# Nanobody substitutions against an Spx/MgsR family regulator

A methionine in a loop, set between a short helix and a pair of prolines, marked the site examined here. The target was an Spx/MgsR family RNA polymerase-binding regulatory protein from Myxococcota, and the binder was a 123-residue nanobody.

Target sequence: MPKATLYWKSTCTSCRDARSALRDKGVAVDEINYAKSGLDEATVRAIVTAVGSVAAVLNTRHAIAKEQGWGEMPPSVDEFCRAASEEVNLLRRPILLRGKTILVGFDKSNRDRWAALD

Starting nanobody: EVQLVESGGGLVQPGRSLTLSCAASGFTVSDSLTGWYRQAPGKQRELVAAIVKKRTKYADSVKGRFTISRDNAKNSIYLQMNSLRPEDTALYYCAKIGMKLENYNYYDEAAYWGQGTQVTVSS

Co-folded model of the target and the binder:
Amino acid sequence: MPKATLYWKSTCTSCRDARSALRDKGVAVDEINYAKSGLDEATVRAIVTAVGSVAAVLNTRHAIAKEQGWGEMPPSVDEFCRAASEEVNLLRRPILLRGKTILVGFDKSNRDRWAALD
Amino acid sequence: EVQLVESGGGLVQPGRSLTLSCAASGFTVSDSLTGWYRQAPGKQRELVAAIVKKRTKYADSVKGRFTISRDNAKNSIYLQMNSLRPEDTALYYCAKIGMKLENYNYYDEAAYWGQGTQVTVSS
Repeated sequence: MPKATLYWKSTCTSCRDARSALRDKGVAVDEINYAKSGLDEATVRAIVTAVGSVAAVLNTRHAIAKEQGWGEMPPSVDEFCRAASEEVNLLRRPILLRGKTILVGFDKSNRDRWAALD
Repeated sequence: EVQLVESGGGLVQPGRSLTLSCAASGFTVSDSLTGWYRQAPGKQRELVAAIVKKRTKYADSVKGRFTISRDNAKNSIYLQMNSLRPEDTALYYCAKIGMKLENYNYYDEAAYWGQGTQVTVSS
């Protein structure tokens, strides 16, 4: 069984809710709380690589993303990884990676997928 | 109603320049991803240049020769085409470009197209 990795911020309500849901189900999870430390460029790159695109993990509501038009025309992987290592709120949250299972964000649109984890 | 009206096409000799214009209505160009596509006979339509906010992107085949710009007051976008080559011959379309979030495929399909303006580069 592949181990699950959860990237979460303890200061974020949806992240805490996702973490609680995983713990209630007893899912074995490597929890990475980046609320204080942020994420370094190499870690952001690993997340983007695992998910498959910048667009899938980009927080388009962030002021930098709006000013630069990144929602319409995403930055390169290198540019995003550098920016998110300096401003981690550019990364959508939480992110769960477990083998081929990828969950980004915890909201009404994907709550059934989170609930289906065993 | 979104409309895009291209103009400025024509027959030009290789090495010459041409400026294409696109008057947009029904949306604000400064707030949108817009650009130019072209389609040569027998080929798929391809993105030539795009602009959003302060950022531009170009197809490799035109980089350094073509420049996209816009005039927010006139709600228009332009394509300056320098050092034209026979392979630039195509029908050129102005577009308001959409992104399909469900497949994360950028530039797949423009949301709205103009009628196109023909550019022919020939001796």

Nothing was measured: all structures and outcomes were computed predictions. Numbering is sequential along each chain and follows no antibody scheme.

In the first template, CDR2 residues V52, K53, R55 and K57 lay along the target stretch from Q68 to P74, and L33 of CDR1 met target E72. In CDR3, Y104, Y106 and Y107 rested against target A55, P74 and M73, respectively. Each round began from the template, the best design so far.

## Round 1: R55->M

R55->M in CDR2 was predicted to impair binding. The arginine had hydrogen-bonded to the backbone of target Q68, M73 and P74, whereas the variant could not be placed reliably. Methionine's side chain cannot donate such bonds, which probably explained the loss.

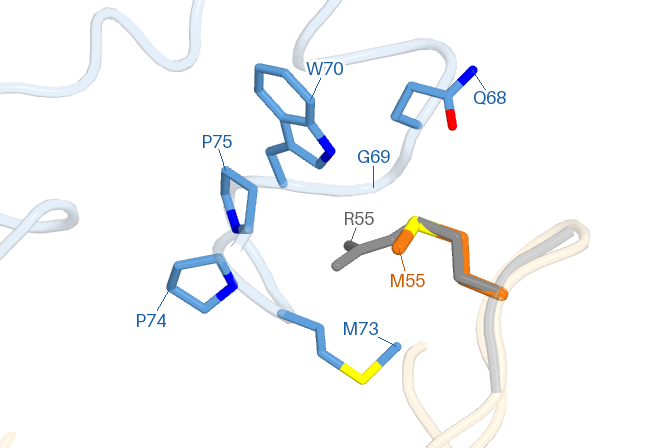
R55->M overlaid on the earlier pose near target Q68, M73 and P74, with the old side chain gray, the new one orange and target residues blue. Throughout, dashed lines are the polar contacts of just the one model drawn; some don't hold up in repeat predictions, and the text doesn't count them.

## Round 2: Y106->D

Y106->D in CDR3 was predicted to be tolerated, and the template stayed. Aspartate gave up the tyrosine's packing against target P74, suggesting that this contact mattered little in the starting design.

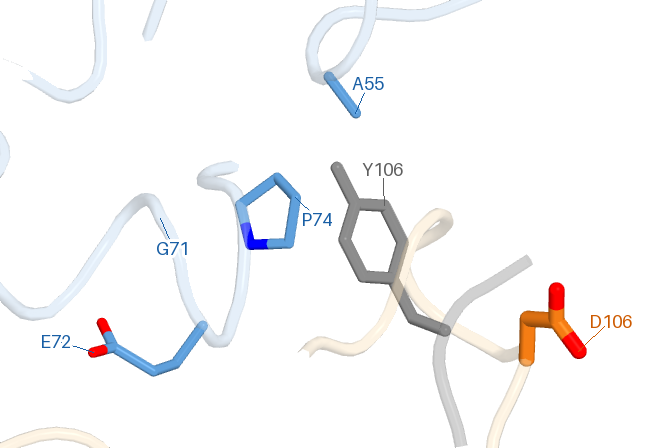
Y106->D with target A55, G71, E72 and P74.

## Round 3: T56->I

Computed binding went down with T56->I in CDR2. Threonine had only grazed target M73, yet the variant's placement became uncertain. So faint a contact did not explain the result.

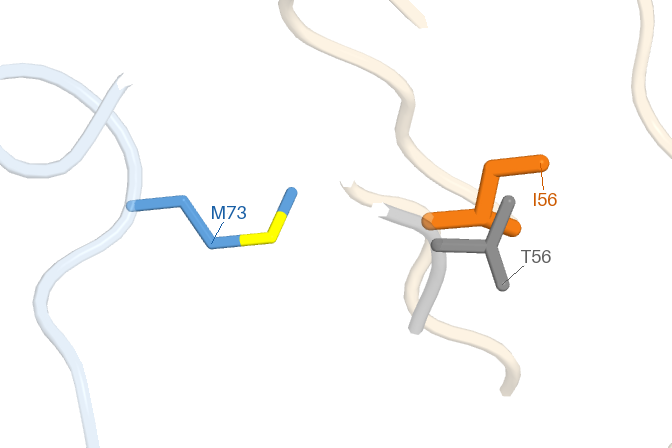
T56->I with target M73.

## Round 4: D31->K/K54->G/G98->R/M99->P

D31->K/K54->G/G98->R/M99->P, spanning all three CDRs, left computed binding about level and was not kept. The first three positions had no lasting target contact before or after. Binder M99 had brushed target G71, while proline leaned on target E72.

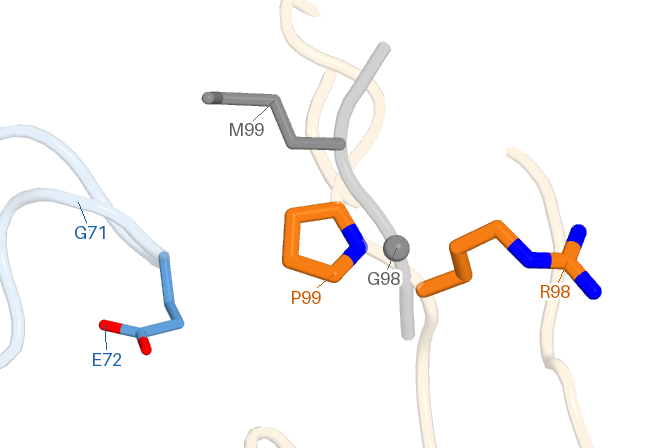
M99->P/G98->R with target G71 and E72.

## Round 5: Y104->N

Y104->N in CDR3 made little difference to predicted binding. Packing against target A55 gave way to a backbone hydrogen bond with target S53, possibly an even trade. The template retained tyrosine.

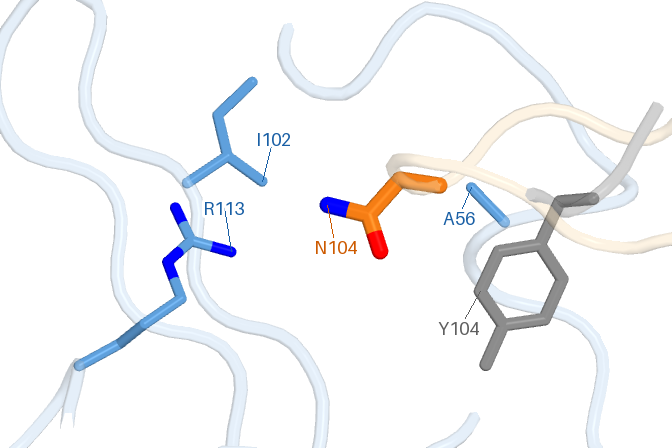
Y104->N with target A56, I102 and R113, the old binder overlaid on the new pose.

## Round 6: Y106->I

Y106->I was predicted to be tolerated but was not adopted. The variant's position was too uncertain to tell whether isoleucine preserved the contact with target P74.

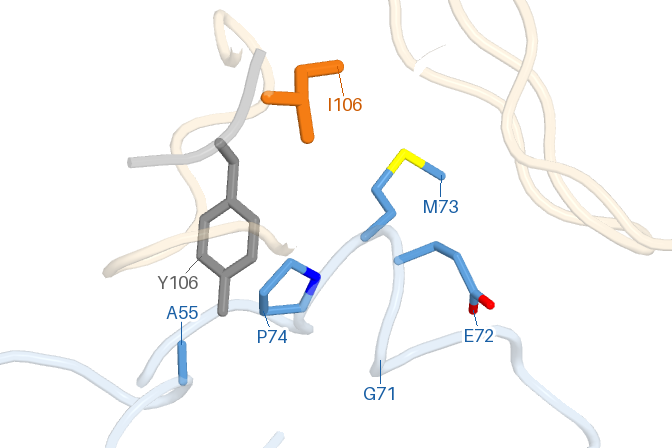
Y106->I overlaid on the earlier pose, with target A55, M73 and P74.

## Round 7: R55->W

R55->W gave a poorer predicted binder, with no dependable placement. Like methionine, tryptophan offered bulk but could not reproduce arginine's spread of hydrogen bonds to the target backbone. Hydrophobic surface alone seemed insufficient here.

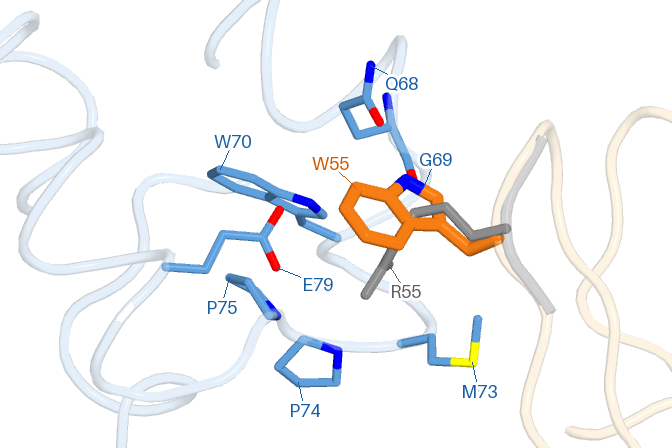
R55->W overlaid on the earlier pose, with target Q68, W70, M73 and P74.

## Round 8: Y104->H

Computed binding held steady with Y104->H, and the template was unchanged. Histidine only skimmed target A55, where tyrosine had packed, so that contact again looked dispensable.

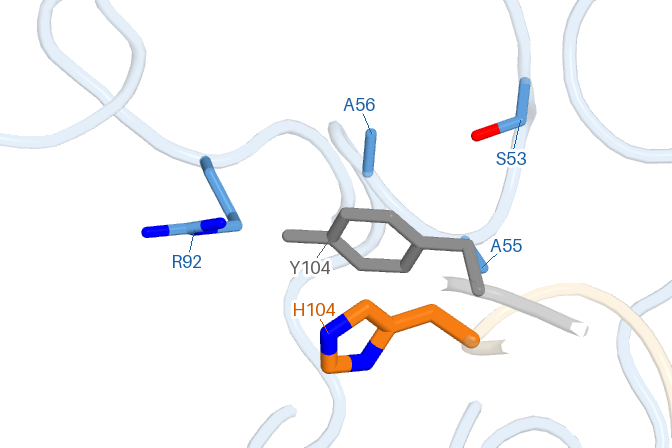
Y104->H with target S53, A55, A56 and R92.

## Round 9: Y107->V

With Y107->V in CDR3, computed binding went up sharply, and the variant became the template. Tyrosine had rested on target M73, while valine made no persistent contact. Elsewhere, binder L33 gained packing against target M73, and binder L101 against target A55 and T60. The smaller side chain may have let the loops settle differently.

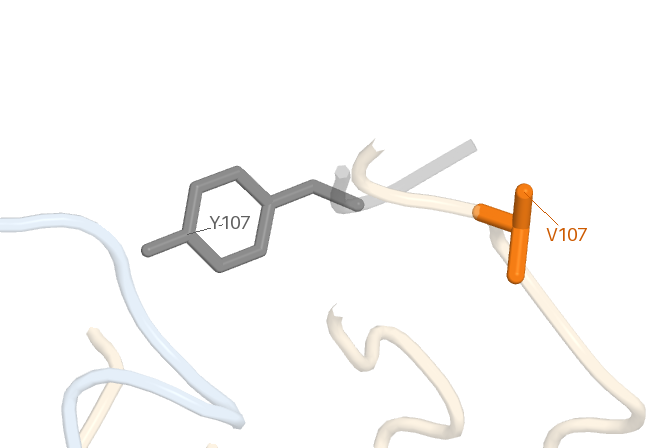
Y107->V, the old binder overlaid on the new pose, with no target residue near enough to draw.

## Round 10: L33->N/V52->Q/K53->Q/M99->Y

L33->N/V52->Q/K53->Q/M99->Y was predicted to be severely damaging, and no reliable complex emerged. Binder L33 and V52 had both covered target M73, binder K53 had lain against target E67 and Q68, and binder M99 had made only glancing contacts. Polar amides plausibly suited the target methionine poorly, although no substitution was isolated.

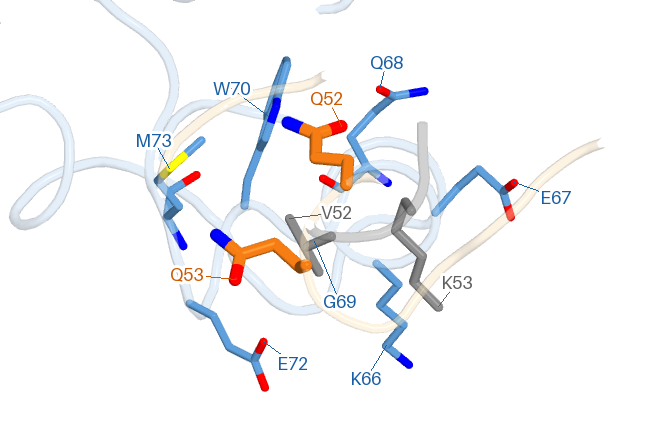
V52->Q/K53->Q with target E67, Q68, G69 and M73.

## Round 11: Y106->F

Y106->F was predicted to impair binding. Phenylalanine still packed against target A55 and P74, but the hydrogen bond to the backbone of target W70 disappeared. Binder L101 also lost its contacts with target T60 and G71. The tyrosine hydroxyl may have braced this template's CDR3, although the starting design had tolerated its removal.

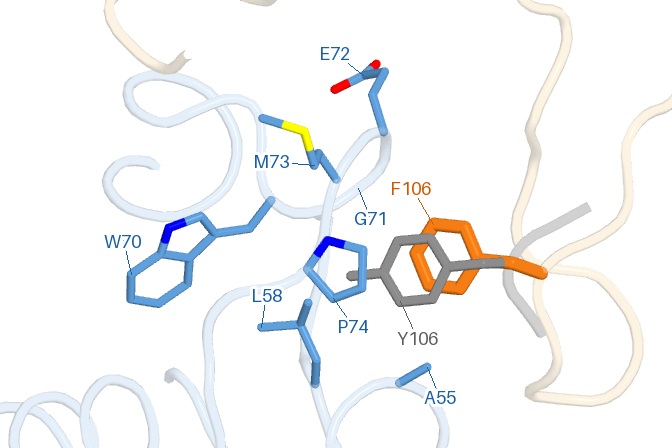
Y106->F with target A55, W70, G71 and P74.

## Round 12: Y104->V

Y104->V made a poorer predicted binder. In this template, tyrosine had packed against and hydrogen-bonded to target R92, whereas the short, nonpolar valine found no steady partner. Binder V52 gained target E72, but the contacts acquired in round 9 vanished. Position 104 apparently mattered more in this arrangement than at the start.

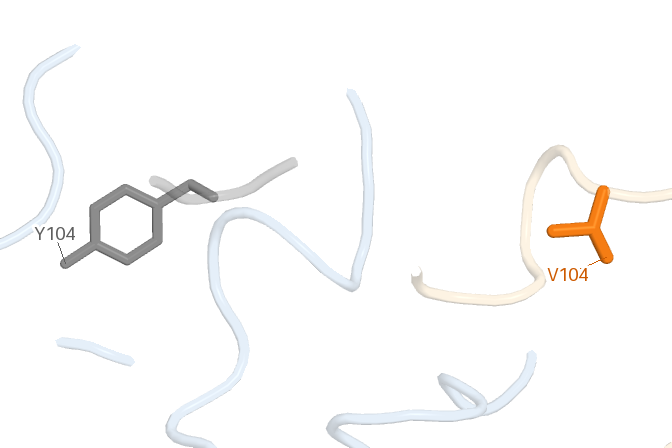
Y104->V, the old binder overlaid on the new pose, with no target residue in drawing range.

## Round 13: L101->V/Y104->D/N105->Q/Y106->F

Computed binding fell with L101->V/Y104->D/N105->Q/Y106->F, all in CDR3. Valine lost leucine's packing against target A55, L58, T60 and G71, along with a backbone hydrogen bond to G71. The bonds to target R92 and W70 also went, and binder position 105 stayed peripheral. The loop seemed to have loosened, with no single substitution identifiable as the cause.

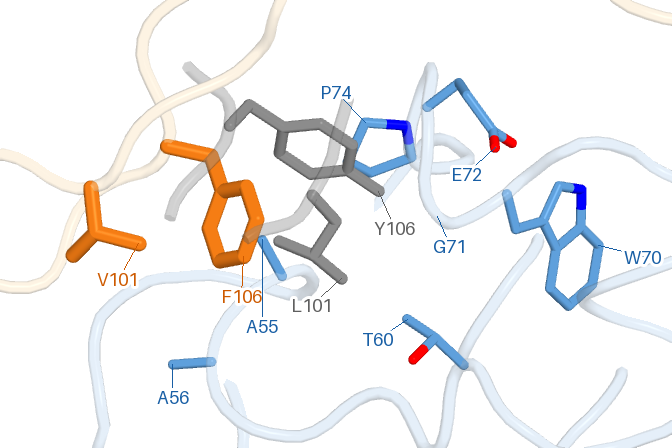
Y106->F/L101->V with target A55, T60, W70 and G71.

## Round 14: M99->P/Y106->F/D108->W/A111->Q

M99->P/Y106->F/D108->W/A111->Q in CDR3 was predicted to improve binding and became the template. Where aspartate had lacked a steady contact, binder W108 lay against target M73 and hydrogen-bonded to the backbone of target E72. Binder P99 met target G71 and E72, the phenylalanine kept target A55 and P74 without the W70 bond, and binder Q111 had no stable partner.

Binder L101 gained target A56 but lost T60 and its G71 backbone bond, while binder Y104 gained a backbone bond to target S53. Tryptophan's broad ring and hydrogen-bond donor plausibly helped, but the credit belonged to the set, which included a substitution that had been unfavorable alone.

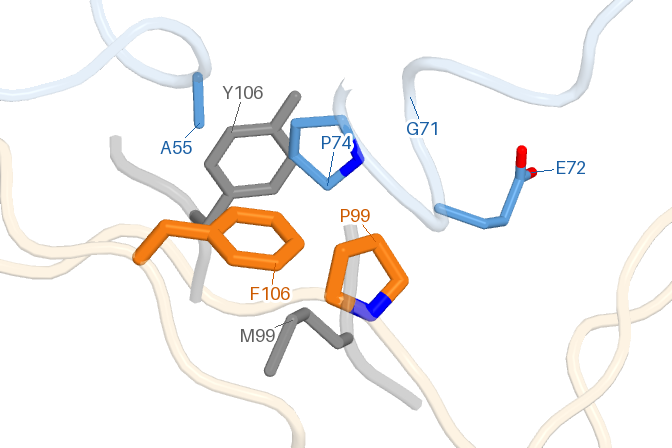
Y106->F/M99->P with target A55, G71, E72 and P74, the old binder overlaid on the new pose.

## Round 15: T56->N/P99->L/L101->I/Y104->K

T56->N/P99->L/L101->I/Y104->K produced a far poorer predicted binder that could not be positioned with confidence. In the template, Y104 had packed against target A56, I102 and V104, with hydrogen bonds to target R113 and the backbone of I102 and V104. Lysine would lack the ring and bring positive charge near that arginine, though the other substitutions could also have contributed.

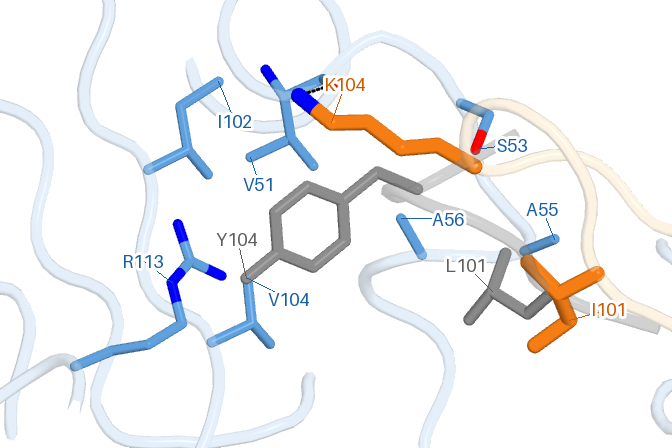
Y104->K/L101->I with target A55, A56, I102, V104 and R113.

## Round 16: V107->Y

V107->Y, reversing round 9, was predicted to be advantageous and was carried forward. Neither residue held a steady target contact, so the contacts did not explain the gain. The preference at this position apparently depended on the surrounding CDR3 sequence.

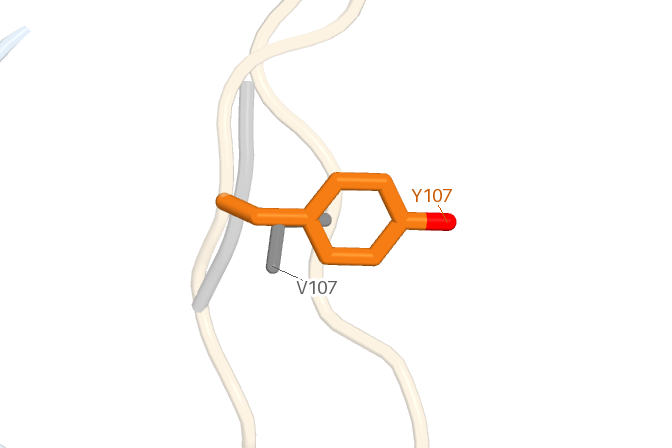
V107->Y, with no target residue close enough to show.

## Round 17: R55->V/P99->D/Y104->Q/W108->N

Computed binding dropped steeply with R55->V/P99->D/Y104->Q/W108->N, and the nanobody shifted. Valine touched target G69, E72 and M73 without arginine's hydrogen bonds, while binder D99 and N108 had no steady contacts. Binder Q104 lay by target S53, V54 and V77 instead of the strand the tyrosine had held. Losing several anchors together probably accounted for the drop.

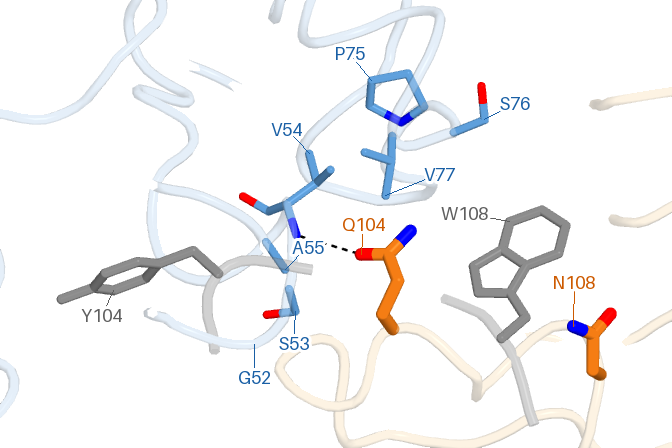
Y104->Q/W108->N with target S53, V54 and V77, the old binder overlaid on the new pose.

## The final design

The round 16 template was the best overall, a far better predicted binder than the start, with a confidently modelled interface. Its net substitutions were M99->P/Y106->F/D108->W/A111->Q.

Final sequence: EVQLVESGGGLVQPGRSLTLSCAASGFTVSDSLTGWYRQAPGKQRELVAAIVKKRTKYADSVKGRFTISRDNAKNSIYLQMNSLRPEDTALYYCAKIGPKLENYNFYWEAQYWGQGTQVTVSS

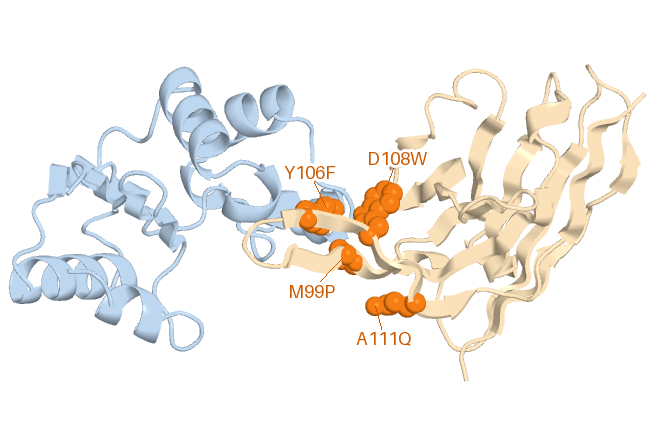
The final complex, with the target pale blue, the binder pale orange and side chains that differ from the start as orange spheres.

## What this target wants

The predictions favored surrounding target M73 with hydrophobic surface while hydrogen-bonding to the nearby backbone. Binder R55 and W108 did both, supported by nonpolar L33, V52 and P99 around target E72. They also favored a second patch, with binder L101 and F106 over target A55, and binder Y104 offering an aromatic ring and hydrogen bonds to target I102, V104 and R113.

The predictions argued against hydrophobic replacements for binder R55 and against isoleucine at 56. They also disfavored combinations that put polar residues at binder positions 33 and 52 or removed Y104 once it was engaged. Preferences at binder positions 104, 106 and 107 changed with the template, so substitutions there are best judged together with the rest of CDR3.